Target, the archaeal signal recognition particle 19 kDa protein: MGHGDDMVIWLANIDAARSRSEGRKLAKGVSLKGPQLKELSKAAHNIGLQSQRESEKKYPKDRANTDAPLDGRITVTKKYSKSKTLKLLADEVRRLRKEKSDQ

Starting design, a 93-residue minibinder: MKEEFKEALEEYIKENIDENKAKNFSKLGNQVIEEVMAEFKKQGKDDSPDANDELEEKAEAIVKKKASSKEQFDKLGDIADILLLDYIDKLEQ

The site on the target is basic and polar. It comprises S19–S21, R24–K28, K78–K84 and K87, in loops and helices, with M7 on a strand. The binder faces it with its third and fourth helices. Nothing here has been made or assayed; all structures and binding effects are computed. Each variant is built on and compared with the best design so far, the incumbent. Residues belong to the binder unless marked as the target's.

## Variant 1

D50R+E60S+D81L+L84G alters three polar contacts. D50 and E60 form salt bridges with target K78 and K25, and D81 hydrogen-bonds to target S83 and the A27 backbone, while L84 only grazes target S83. The predicted effect is strongly unfavorable for binding. No reliable pose emerges, plausibly because three acids are withdrawn from a basic surface.

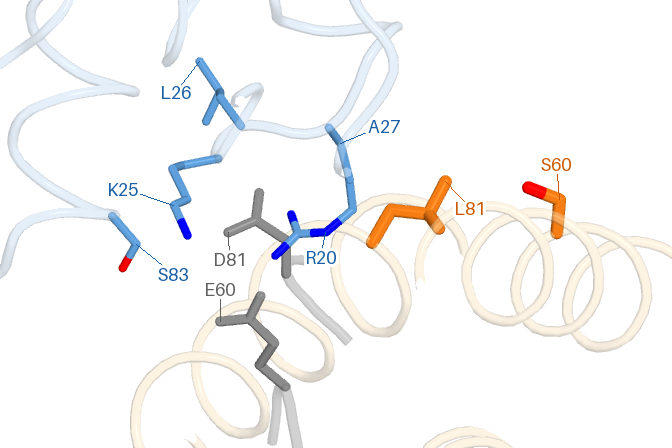
D81L and E60S near target K25, A27 and S83, with old side chains gray, new ones orange and target residues blue. Here and below, any dashes link polar atoms that lie close in one sampled model; some don't hold up in repeat predictions, and the text doesn't count them.

## Variant 2

K70H replaces a lysine that brushes target S21. The variant's predicted affinity stays about level with the incumbent's. Histidine hydrogen-bonds to that serine and rests against it, but to no evident advantage, and K70 is retained.

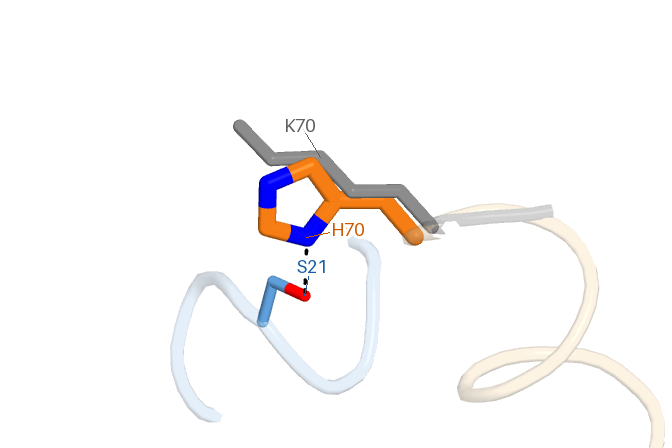
K70H beside target S21.

## Variant 3

In E60Y+G77E+L85Q+I88N, the E60 bridge to target K25 is removed along with L85, which lies against target S83 and K87. G77 and I88 make only glancing contact with target R20 and S81, respectively. The interface is expected to become much weaker. The model cannot place the binder confidently, and no single mutation can be blamed.

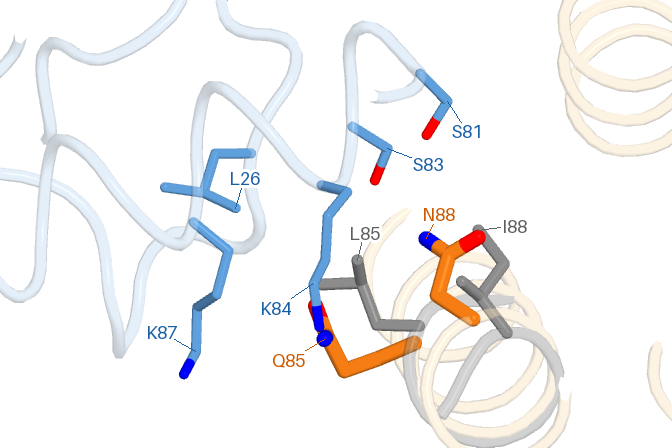
L85Q and I88N on the earlier pose, near target S81, S83 and K87.

## Variant 4

P49S+E60Q+D74T+D78S changes P49, which sits against target K79 and Y80, and three acids. E60 pairs with target K25, D74 with target R24, and D78 with target R20 and R24. The combination is predicted to be very harmful to binding. No dependable pose remains, probably because neutral side chains cannot replace these ion pairs.

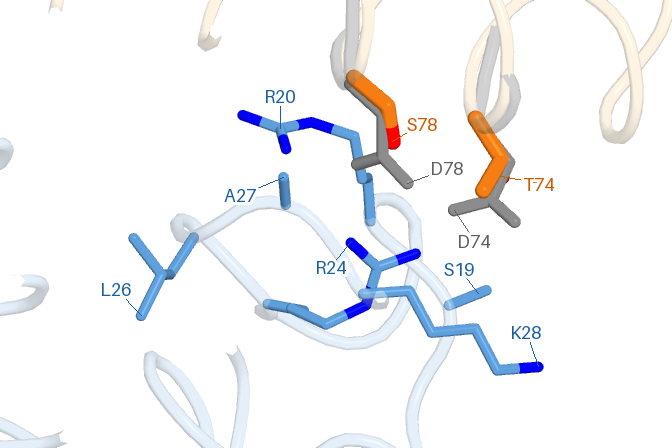
D78S and D74T on the earlier pose, near target R20, R24 and K28.

## Variant 5

E60L+F73W+L85N+E92K affects the salt bridges from E60 and E92 to target K25 and K84, the packing of F73 on target R20, and that of L85 on target S83 and K87. The computed affinity trails the incumbent's by a wide margin. The pose is uncertain; a lysine facing target K84 may add repulsion to the loss of two bridges.

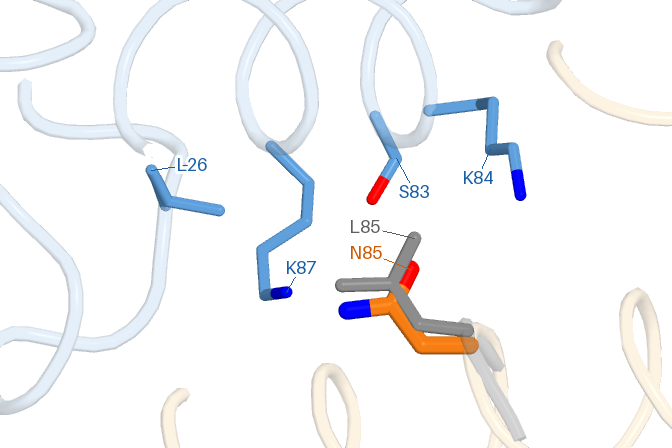
L85N on the earlier pose, near target S83, K84 and K87.

## Variant 6

D74E lengthens an aspartate that touches target S19, hydrogen-bonds to the target R20 backbone and pairs with target R24. Modelled binding strength is far lower than the incumbent's. No convincing pose is found although the charge is unchanged, suggesting that an extra methylene carries the carboxylate out of register with its partners.

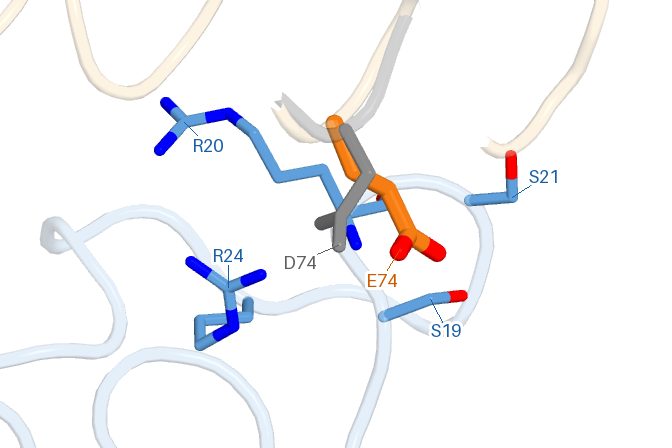
D74E on the earlier pose, near target S19, R20 and R24.

## Variant 7

L85M exchanges the leucine lying against target S83 and K87 for another nonpolar residue. The predicted effect is unfavorable for binding. The complex is no longer modelled with confidence, perhaps because flexible, unbranched methionine fits this surface less well.

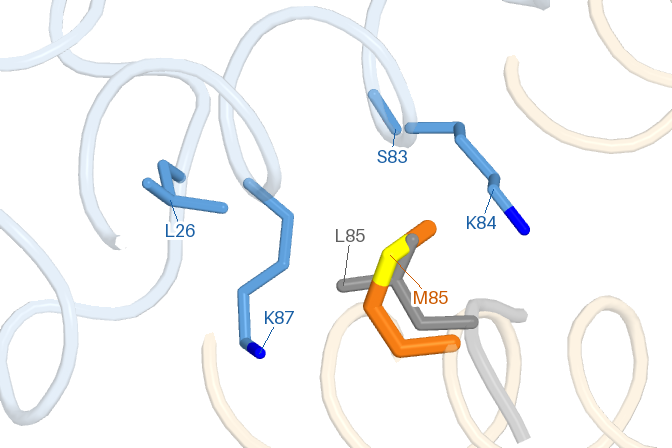
L85M near target L26, S83 and K87.

## Variant 8

K27R lies in the second helix, where the lysine has no stable contact with the target. Predicted affinity rises above the incumbent's, and this variant takes its place. The arginine makes no lasting contact either, so direct interactions do not explain the gain.

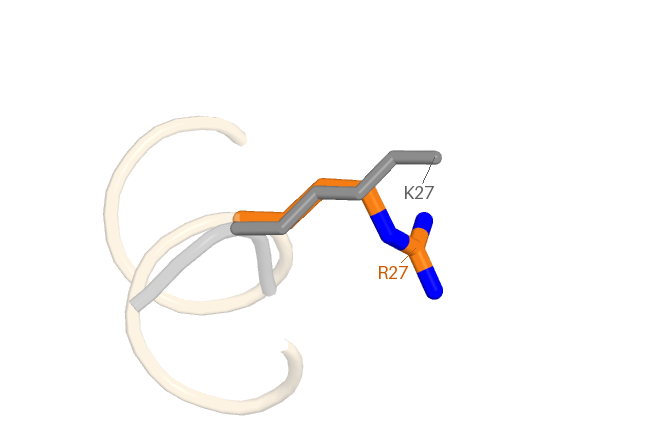
K27R, with no target residue close enough to be drawn.

## Variant 9

D50R+E56P+F73L+L85I touches both interface helices. In the incumbent, D50 pairs with target K78, E56 hydrogen-bonds to target S81 and S83, F73 rests on target R20, and L85 meets target S83, K84 and K87. The interface is expected to become far weaker. No trustworthy pose results; charge reversal and a proline within a helix are both plausible causes.

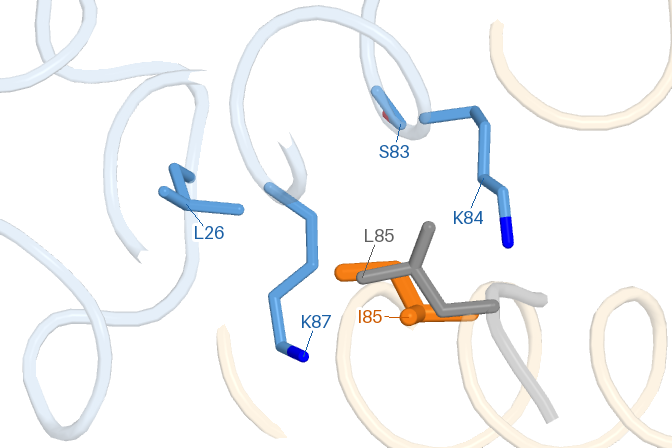
L85I on the earlier pose, near target S83, K84 and K87.

## Variant 10

D74G+D78Q+I82M+L85R replaces both aspartates that engage target R20 and R24, together with I82, which contacts target A27, and L85, which lies on target S83, K84 and K87. The set is computed to harm binding severely. The binder finds no clear placement, as might follow from removing two acids and setting an arginine beside target lysines.

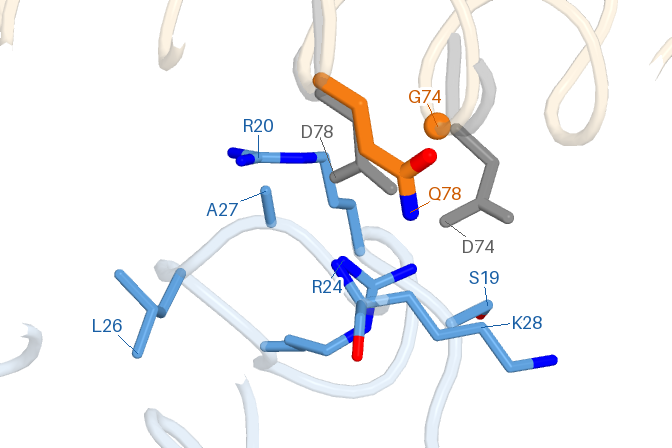
D78Q and D74G on the earlier pose, near target R20, R24 and A27.

## Variant 11

E56D shortens the glutamate that hydrogen-bonds to target S81 and to both the side chain and backbone of target S83. The predicted affinity falls far behind the incumbent's. There is no reliable pose, and aspartate is probably too short to reach this network.

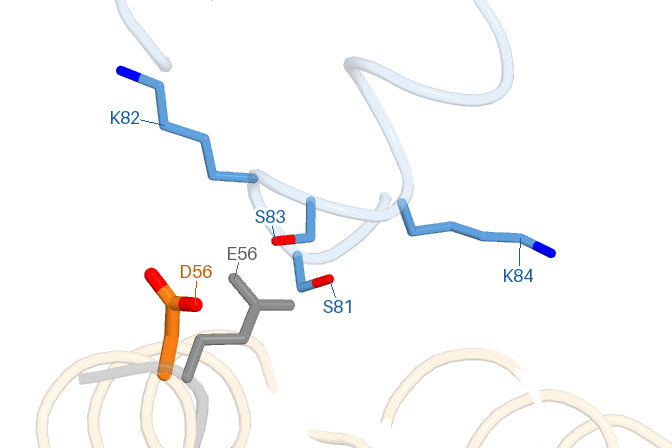
E56D on the earlier pose, near target S81 and S83.

## Variant 12

G77D adds a side chain where the incumbent's glycine forms a backbone hydrogen bond to target R20. Binding strength seems, in the model, much lower than the incumbent's. The pose becomes uncertain despite the complementary charge. Since G77E also appears in a poorly performing variant, this close approach may leave no room for a side chain.

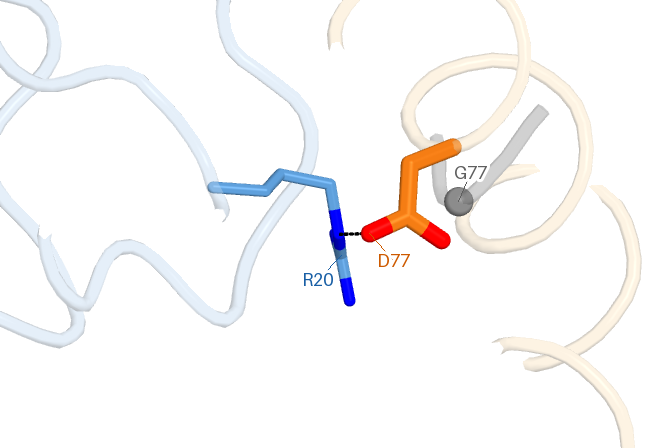
G77D beside target R20.

## Variant 13

D81E extends the aspartate that hydrogen-bonds to target S83 and the A27 backbone. The predicted effect is strongly unfavorable for binding. E81 merely skims target K25, while P49 and I82 lose their contacts with target K79 and A27. The longer side chain apparently does not fit, and the binder shifts.

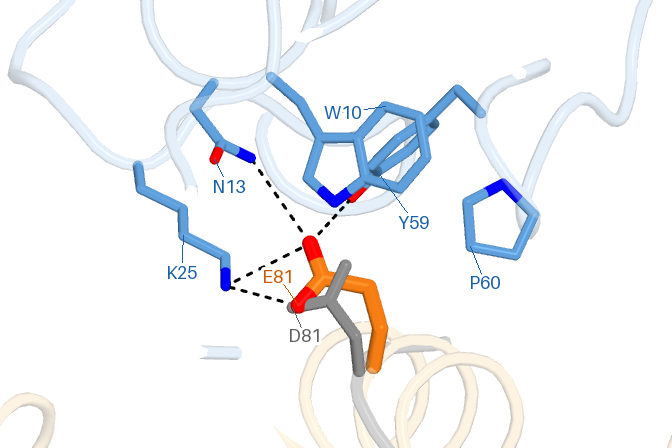
D81E with the old binder laid onto the new pose, near target W10, N13, K25, Y59 and P60.

## Variant 14

D81N turns the same aspartate, with its bonds to target A27 and S83, into an amide of similar size. The variant's computed affinity climbs above the incumbent's, and it is carried forward. N81 keeps both hydrogen bonds, adds one to the target K25 backbone, and nestles against target L26 and A27. Unlike a carboxylate, an amide can donate to backbone carbonyls, which likely suits this loop.

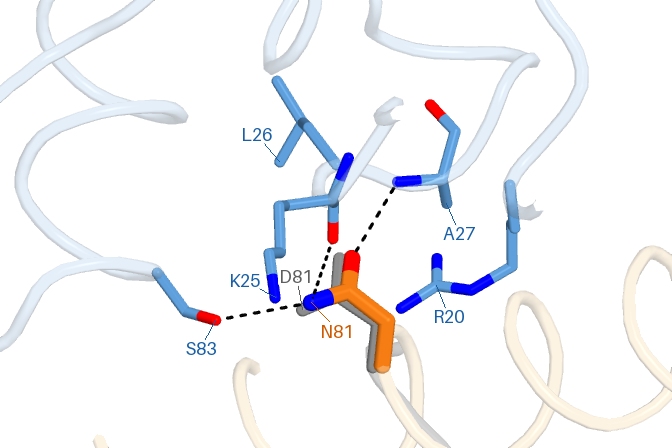
D81N near target K25, L26, A27 and S83.

## Variant 15

K6R+A51S+D74E+N81D combines two positions lacking steady target contacts with D74, at target S19, R20 and R24, and N81, at target K25–A27 and S83. The interface is predicted to become much weaker. No confident placement survives. D74E is damaging alone and N81D undoes a gain, so these two probably suffice to explain the result.

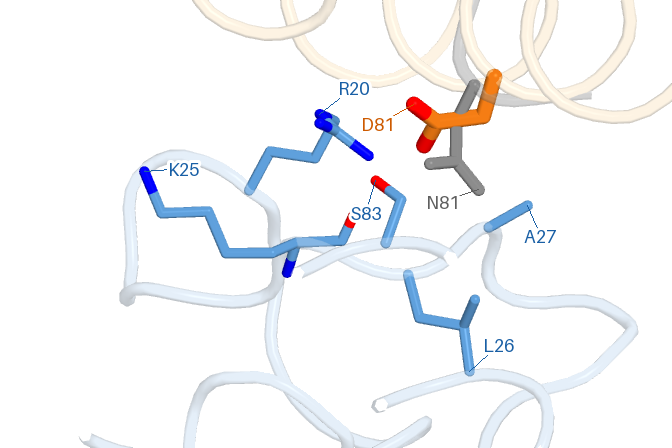
N81D on the earlier pose, near target K25, A27 and S83.

## Variant 16

L85A trims the leucine that rests on target S83 and K87. The mutation is modelled as harmful to binding. Alanine keeps no persistent contact with the target. Taken with L85M, this suggests that both the bulk and the shape of leucine matter.

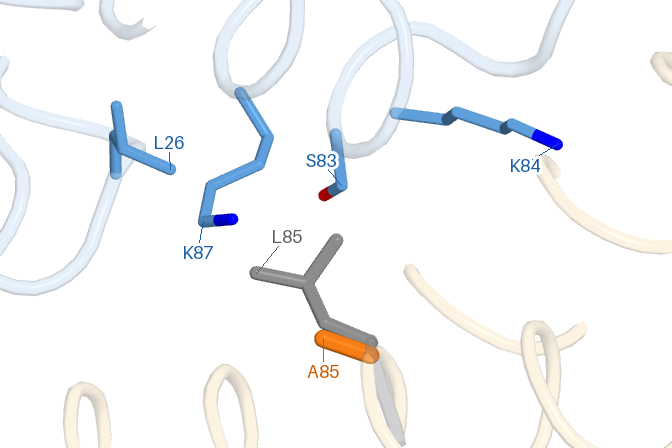
L85A near target S83, K84 and K87.

## Variant 17

E11K+N24L+F40L+E92D changes three residues of the first two helices that have no stable target contact, and shortens E92, which pairs with target K84. The predicted affinity exceeds the incumbent's, and all four mutations are kept. D92 preserves the salt bridge and the others gain no steady contacts, so the interface offers no clear explanation and none can be credited individually.

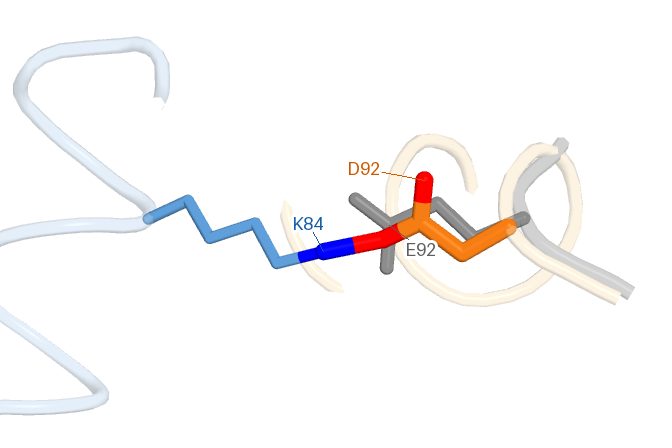
E92D beside target K84.

## What the target asks of a binder

The best design carries E11K+N24L+K27R+F40L+D81N+E92D. It has a confidently modelled interface and is predicted to bind far better than the starting design.

Its sequence: MKEEFKEALEKYIKENIDENKAKLFSRLGNQVIEEVMAELKKQGKDDSPDANDELEEKAEAIVKKKASSKEQFDKLGDIANILLLDYIDKLDQ

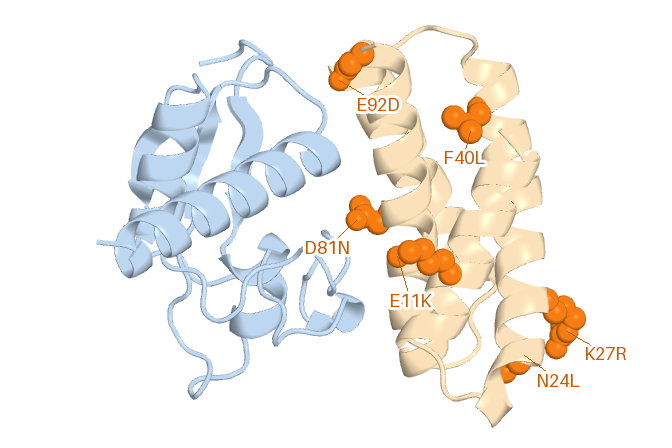
The final complex, with the target pale blue, the binder pale orange and side chains that differ from the start as orange spheres.

The predictions favor an acidic binder face matched to the target's basic side chains: D50 and D53 for target K78, E60 for target K25, D74 and D78 for the target R20/R24 pair, and an acid at 92 for target K84. Most of these are supported only by modelled contacts or combined mutations. Single mutations show that length matters as well as charge, favoring aspartate at 74 and glutamate at 56. At 81, facing the backbone of target K25–A27, a short neutral amide is preferred.

Packing comes from P49, F73, I82 and L85, with leucine at 85 preferred to methionine or alanine, and position 77 is best left as glycine. The predictions argue against stripping or reversing interface acids, lengthening the side chains at 74 or 81, shortening that at 56, and adding a charge where the binder's backbone already meets the target.